User: The target is the PqqA binding protein from Gammaproteobacteria.

Target sequence: MSRKRIPQWRPGYRFQWEPAQEAFVLLYPEGMVRLNEGAGMIGELIDGQRSVAQIVAALANEFPDEDIGGDVDDFMQVAHEKHWLHFA

Starting nanobody, numbered sequentially: QVQLVETGGGLVQPGGSLRLSCTASGFTVSKYEMNWVRQAPGKGLEWLSSINARGGITTYADSVKGRFTISRDNAKNTLYLQMNSLQPDDTAVYFCARSSFGGLAGDYAYWGQGTQVTVSS

This is the structural model for those sequences.
């Protein structure tokens, strides 16, 4: 997946904090997916405006001693395959 | 190289307490969501508790809420599980695990080898 592409949640998917789960979730008509904290951090930056590269850069500022770029790429690939995201 | 080493398991009587430790190397514990998970004999993995990177917010499975406390010591790069009011059903191998970055809940990137806790008269 090219990091120049811009992710956006597909129609029908809602990214939000769920108090009952104490986690970020992805809601859709047939159910709910509970995300771990790292996926929640990525999801907070998915706004249809930031490219994958910009998301990686923003997270790298918070995690300077770790190479999280590969982890973000993996998330984007899985989310693409599961049809959670559209990429421009 | 990421490594997690659990210690502090052992034999304890019902009602007793133990504190488990998980010493991390190759990464900073406070920068990641960290978890305690156990596996009782003949059973699957059971998530017990998490402490997140942002804000140090702790969460617990209902089965251990009020009895177990997750914490961390950043100076020692160590995760802890304080276990009180232990019962025979708490007998298991206990693992610490670092969550994958960008996965579903329960998606763990790195595991320790585990430490045995046995609660028996």

Model: All structures and binding effects here are computed, not measured.

User: If Gly102Ser + Gly103Ala + Leu104Phe are the binder's only replacements, does binding stay the same?

Model: No, predicted binding falls sharply. In the starting binder's CDR3 loop, Gly102 grazes the target, Gly103 makes backbone hydrogen bonds with target Asn36, and Leu104 rests against target Val33 and Trp84. The candidate has no reliable pose, leaving the cause unclear.

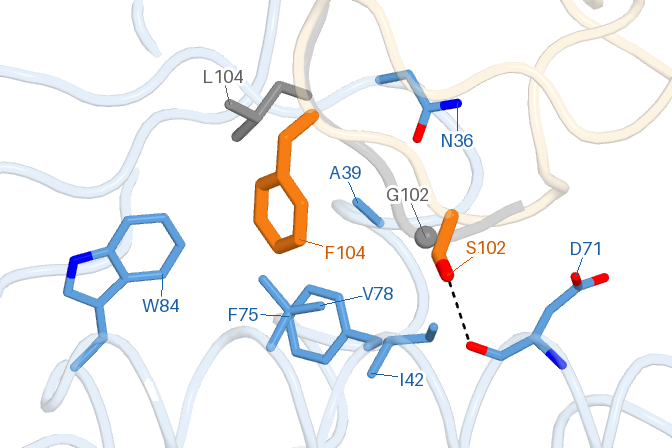
Leu104Phe and Gly102Ser, with old side chains gray, new ones orange, and target residues including Phe75 and Trp84 blue. Each close-up shows one of several predicted models, with close polar atoms joined by dashes; only those that persist from model to model count as bonds in the text.

User: Does Phe27Asn + Arg54Asp + Gly103Tyr damage binding?

Model: It does; predicted binding suffers. Binder Phe27 has no stable contact, but Arg54 in CDR2 forms salt bridges with target Glu44 and Glu62. Aspartate might repel them, and tyrosine might crowd target Asn36, though the new pose is uncertain.

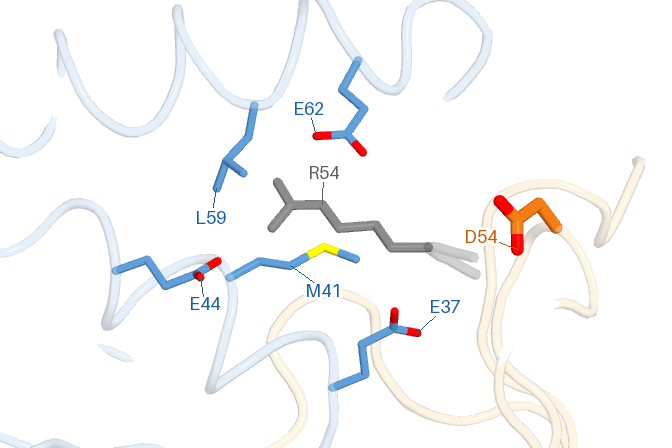
Arg54Asp overlaid on the earlier pose, with target Glu37, Glu44 and Glu62.

User: How does Ala105Gln change engagement with the target?

Model: Modelled engagement is about unchanged. This CDR3 position keeps its backbone bond and packing with target Arg34. Glutamine also reaches target Leu35, but binder Ser100 loses a hydrogen bond to target Asn36, perhaps offsetting that. The start remains the running best.

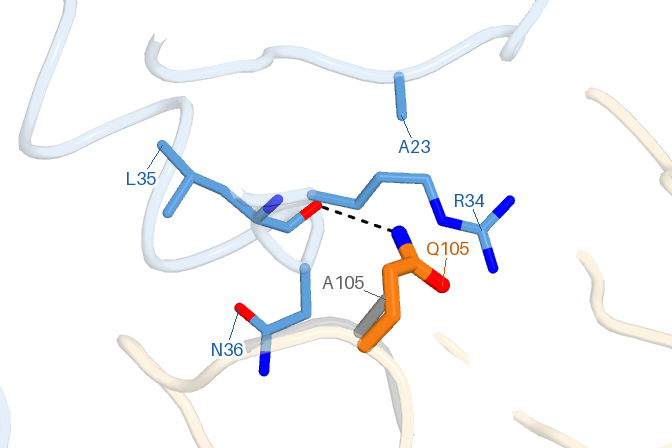
Ala105Gln with target Arg34, Leu35 and Asn36.

User: Is Ala53Arg + Phe101Asn + Leu104Tyr worth synthesizing for tighter binding?

Model: No, it is predicted to bind far worse. Binder Phe101 lies against a largely hydrophobic target patch including Met41, Ile42, Leu59 and Phe63, which may suit asparagine poorly. Without a dependable pose, the other replacements are also suspects.

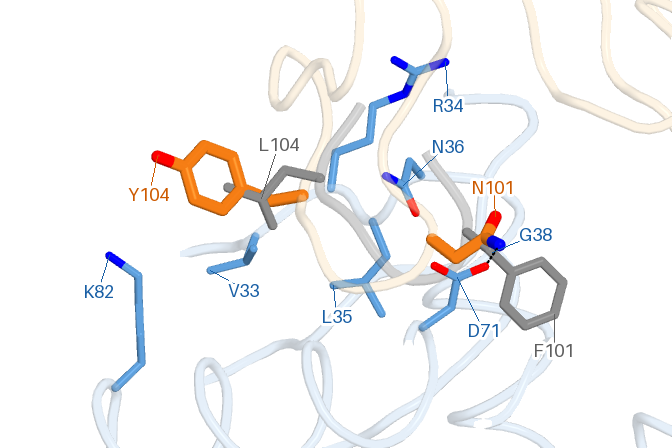
Phe101Asn and Leu104Tyr with target Val33, Gly38 and Asp71.

User: Does binding stay the same with Ala53Gly + Phe101Tyr + Gly103Ala?

Model: No, computed binding drops greatly. Tyrosine could bring a hydroxyl into that hydrophobic patch, and alanine could strain the backbone beside target Asn36. Both are guesses, since the candidate cannot be placed reliably.

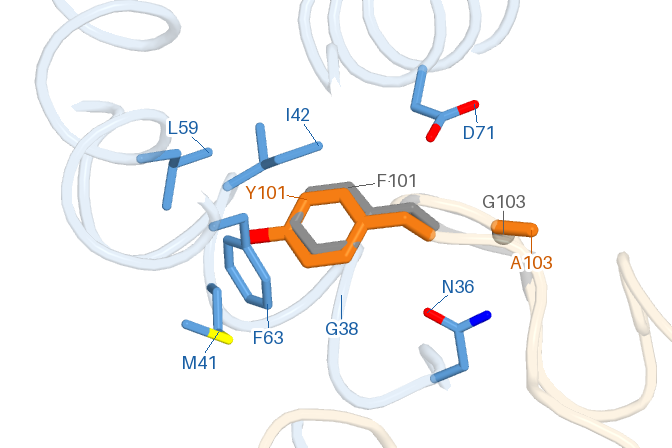
Phe101Tyr and Gly103Ala with target Asn36, Ile42 and Phe63.

User: Assess whether Asn52Gln + Gly102Ser + Ala105Glu damages binding.

Model: It doesn't; predicted binding is stable. Binder Gln52 and Ser102 add hydrogen bonds to the backbones of target Glu22 and Asp71, respectively, while Glu105 trades a backbone bond for a salt bridge with target Arg34. These contacts bring no clear benefit, so the start stays.

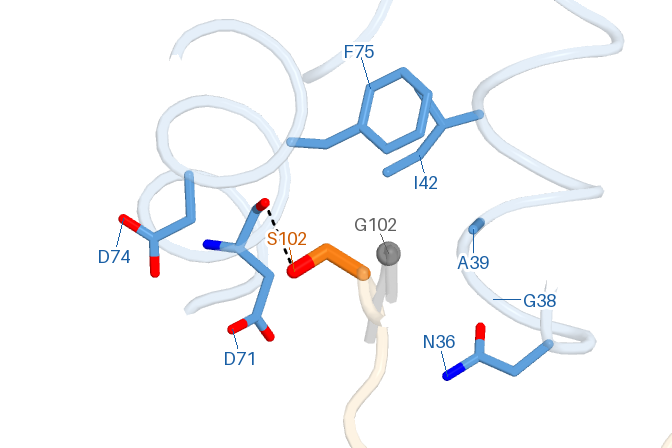
Gly102Ser with target Asp71 and Phe75.

User: How does Asn52His + Phe101Met + Gly102Asn change engagement?

Model: It strengthens predicted engagement and becomes the running best. Binder His52 adds packing against target Trp17. Met101 gives up part of the hydrophobic patch but reaches target Ile68 and bonds backbone to backbone with target Ala39. Asn102 hydrogen-bonds to target Asp71's backbone and meets target Phe75. Elsewhere, binder Arg98 gains a salt bridge with target Glu66. No single replacement can take the credit.

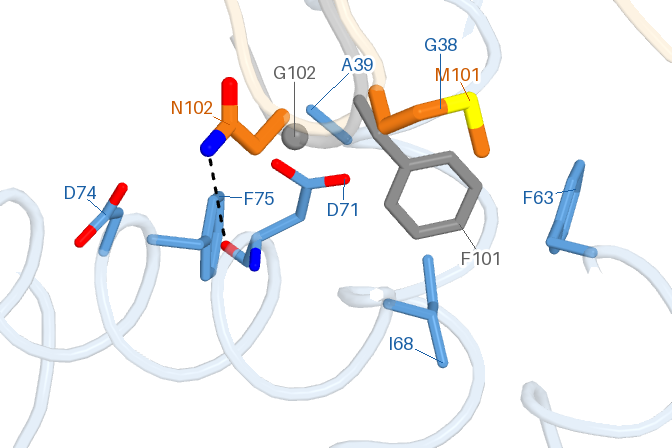
Phe101Met and Gly102Asn with target Ala39, Ile68, Asp71 and Phe75.

User: Is Met101Phe + Asn102Gly + Leu104Phe worth making?

Model: No, it is expected to bind worse than the running best. Both phenylalanines touch more hydrophobic target residues, but the hydrogen bonds to target Ala39 and Asp71 vanish, as does one from binder Ser100 to target Asn36. The broader packing apparently cannot compensate.

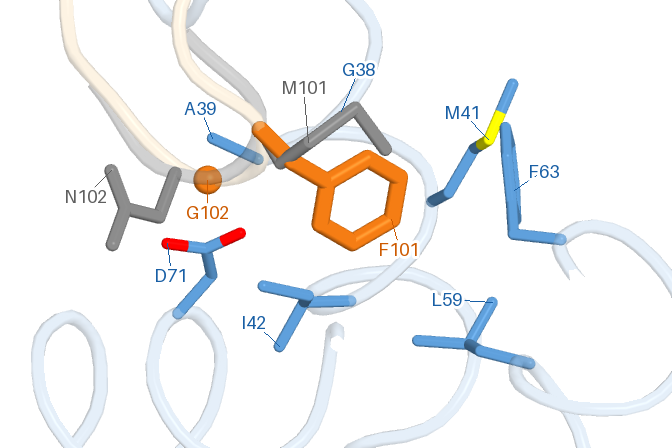
Met101Phe and Asn102Gly with target Ala39, Phe63 and Asp71.

User: If His52Leu is the only difference from the running best, does binding remain the same?

Model: No, predicted binding rises greatly, and Leu52 is carried forward. Like histidine, it sits against target Trp17 and Glu37. Binder Arg54 shifts, leaving target Met41 and Glu62 and meeting target Phe24. The contacts hardly explain so large a gain, though nonpolar leucine may fit the tryptophan better.

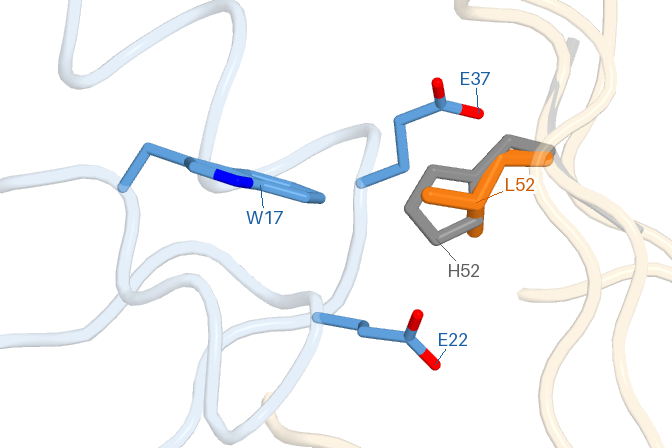
His52Leu with target Trp17, Glu22 and Glu37.

User: Does Leu52Met + Asn102Gly + Leu104Phe harm binding?

Model: It does; modelled binding suffers badly. Binder Met52 keeps leucine's partners and Phe104 packs more widely, but Gly102 lacks the bond to target Asp71. Hydrogen bonds from binder Glu33 to target Glu37 and binder Met101 to target Ala39 also disappear, plausibly loosening the interface.

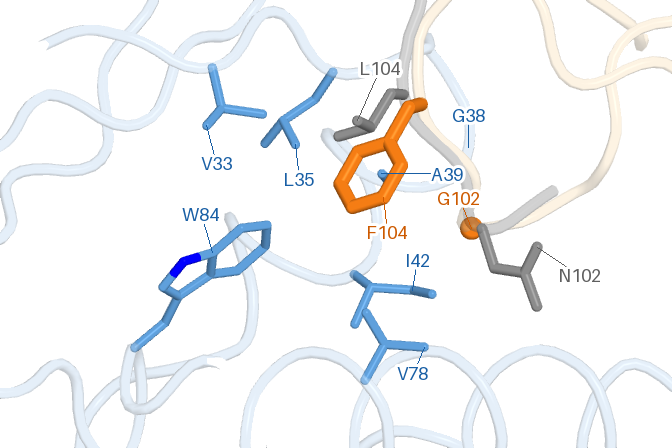
Leu104Phe and Asn102Gly with target Val33, Ala39 and Trp84.

User: What does Tyr32Pro + Ser100Arg + Gly103Ala do to engagement?

Model: It greatly weakens predicted engagement. In the running best, CDR1's Tyr32 touches target Phe63 and hydrogen-bonds to target Glu66, while binder Ser100 and Gly103 hold target Asn36. Both sites may be disrupted, but no trustworthy pose emerges.

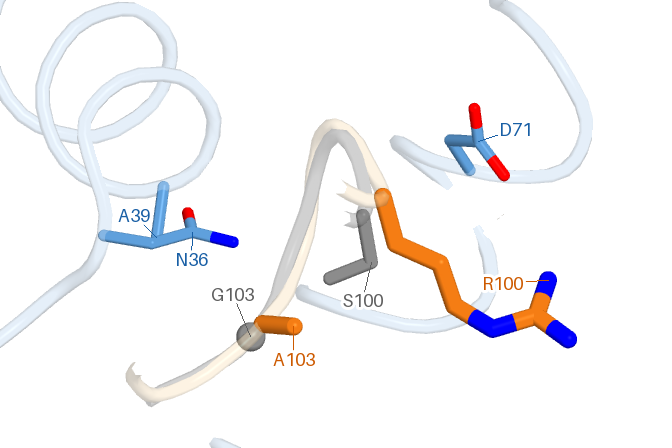
Gly103Ala and Ser100Arg with target Asn36, Ala39 and Asp71.

User: Is Tyr32Lys + Ser99Asn + Ser100Ile worth synthesizing?

Model: No, expected binding is far weaker. Binder Ser99 only brushes target Asn36, but the other replacements remove Tyr32's ring and Ser100's hydroxyl, which engage the target. That may explain the loss, although the new contacts are unresolved.

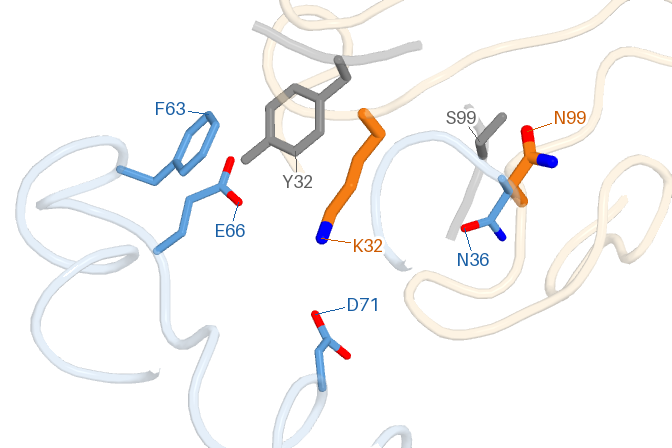
Tyr32Lys and Ser99Asn with target Asn36, Phe63 and Glu66.

User: With Ala105Glu alone, does binding remain the same?

Model: Yes, predicted binding is about the same, so alanine stays. Glutamate keeps the backbone bond and packing with target Arg34 and adds a salt bridge. The cost of taking water away from the charges may cancel their attraction.

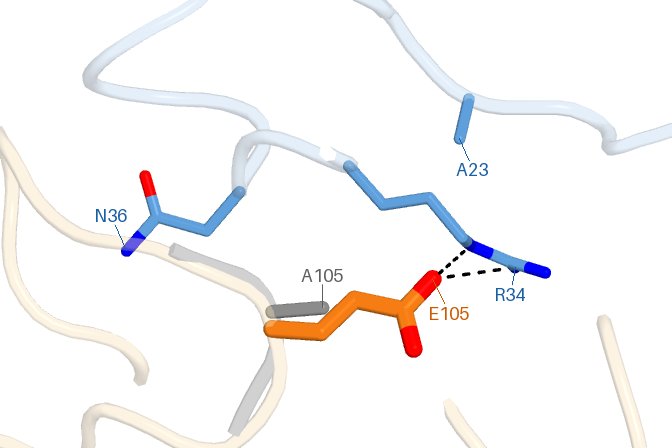
Ala105Glu with target Ala23, Arg34 and Asn36.

User: Assess whether Gly103Pro damages binding.

Model: It does; computed binding suffers severely. Proline touches target Ala39 but loses glycine's backbone bonds to target Asn36, and binder Ser100 and Asn102 lose hydrogen bonds too. Proline has no backbone NH and restricts the chain's shape, which probably disrupts this stretch of CDR3.

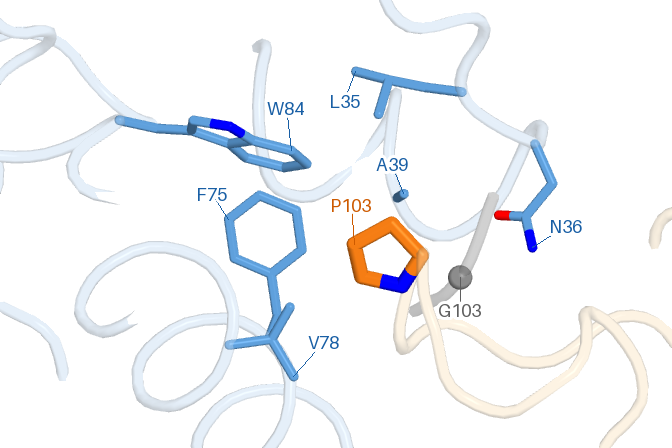
Gly103Pro with target Asn36, Ala39 and Phe75.

User: How does Arg54Asn + Arg98Ile + Gly103Gln change engagement?

Model: Modelled engagement is much weaker. The binder gives up the arginines that pair with target Glu44 and Glu66, along with the glycine beside target Asn36. The pose is uncertain, and any of these losses could matter.

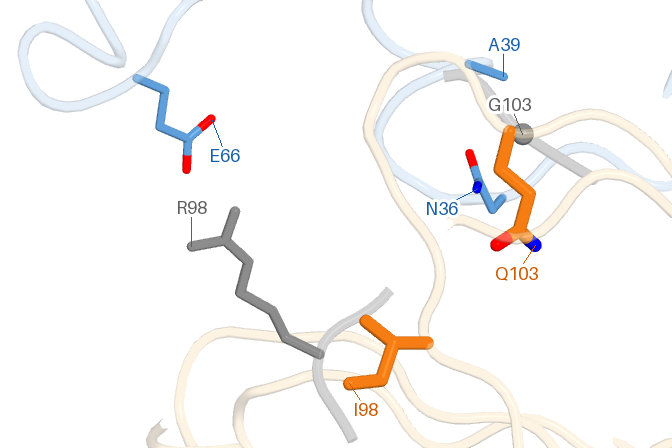
Gly103Gln and Arg98Ile with target Asn36, Ala39 and Glu66.

User: Is Gly103Ser + Ala105Gly + Asp107Gln worth making for tighter binding?

Model: No, it is predicted to bind far worse. Binder Ser103 still hydrogen-bonds to target Asn36, but no longer backbone to backbone, and Gly105 lets go of target Arg34. Binder position 107 only skims the target either way. The lost backbone pairing is a plausible cause.

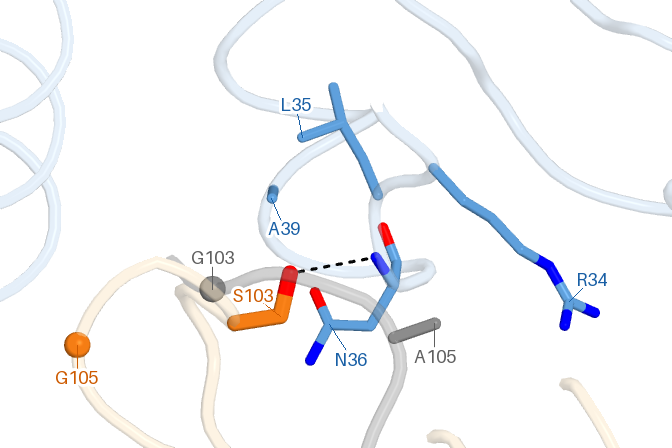
Gly103Ser and Ala105Gly with target Arg34 and Asn36.

User: Which design is best overall?

Model: The one carrying Asn52Leu + Phe101Met + Gly102Asn, which has a confidently modelled interface and is predicted to bind far better than the start.

Final sequence: QVQLVETGGGLVQPGGSLRLSCTASGFTVSKYEMNWVRQAPGKGLEWLSSILARGGITTYADSVKGRFTISRDNAKNTLYLQMNSLQPDDTAVYFCARSSMNGLAGDYAYWGQGTQVTVSS

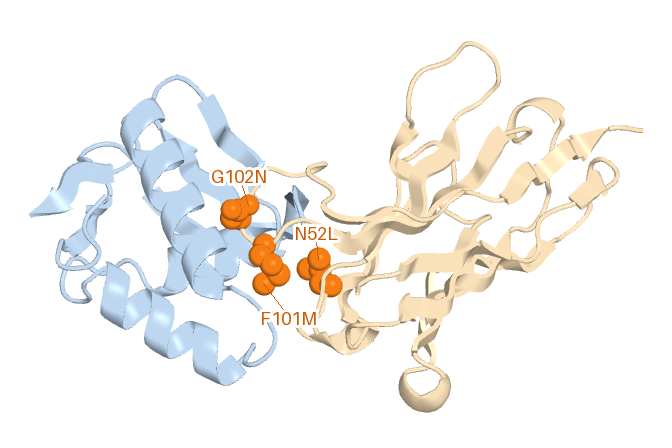
The final complex, with the target pale blue, the binder pale orange, and side chains that differ from the start as orange spheres.

User: What does this target want from a binder?

Model: The predictions favor a CDR3 backbone that pairs with target Arg34, Asn36 and Ala39. Keep binder Gly103: every candidate replacing it fares worse, although only proline is tried alone. Binder position 105 accepts alanine, glutamine or glutamate about equally.

The clearest predicted gain is hydrophobic leucine at binder position 52, against target Trp17. Flexible, nonpolar Met101 beside target Phe63 and Ile68, and hydrogen-bonding Asn102 beside target Asp71, are favored as part of a combination.

Candidates with several replacements also suggest keeping the binder's aromatic Tyr32, small polar Ser100, aliphatic Leu104, and positive Arg54 and Arg98, which face target glutamates. Avoid trading hydrogen bonds with the target's backbone for aromatic bulk, and do not assume an added salt bridge will improve predicted binding.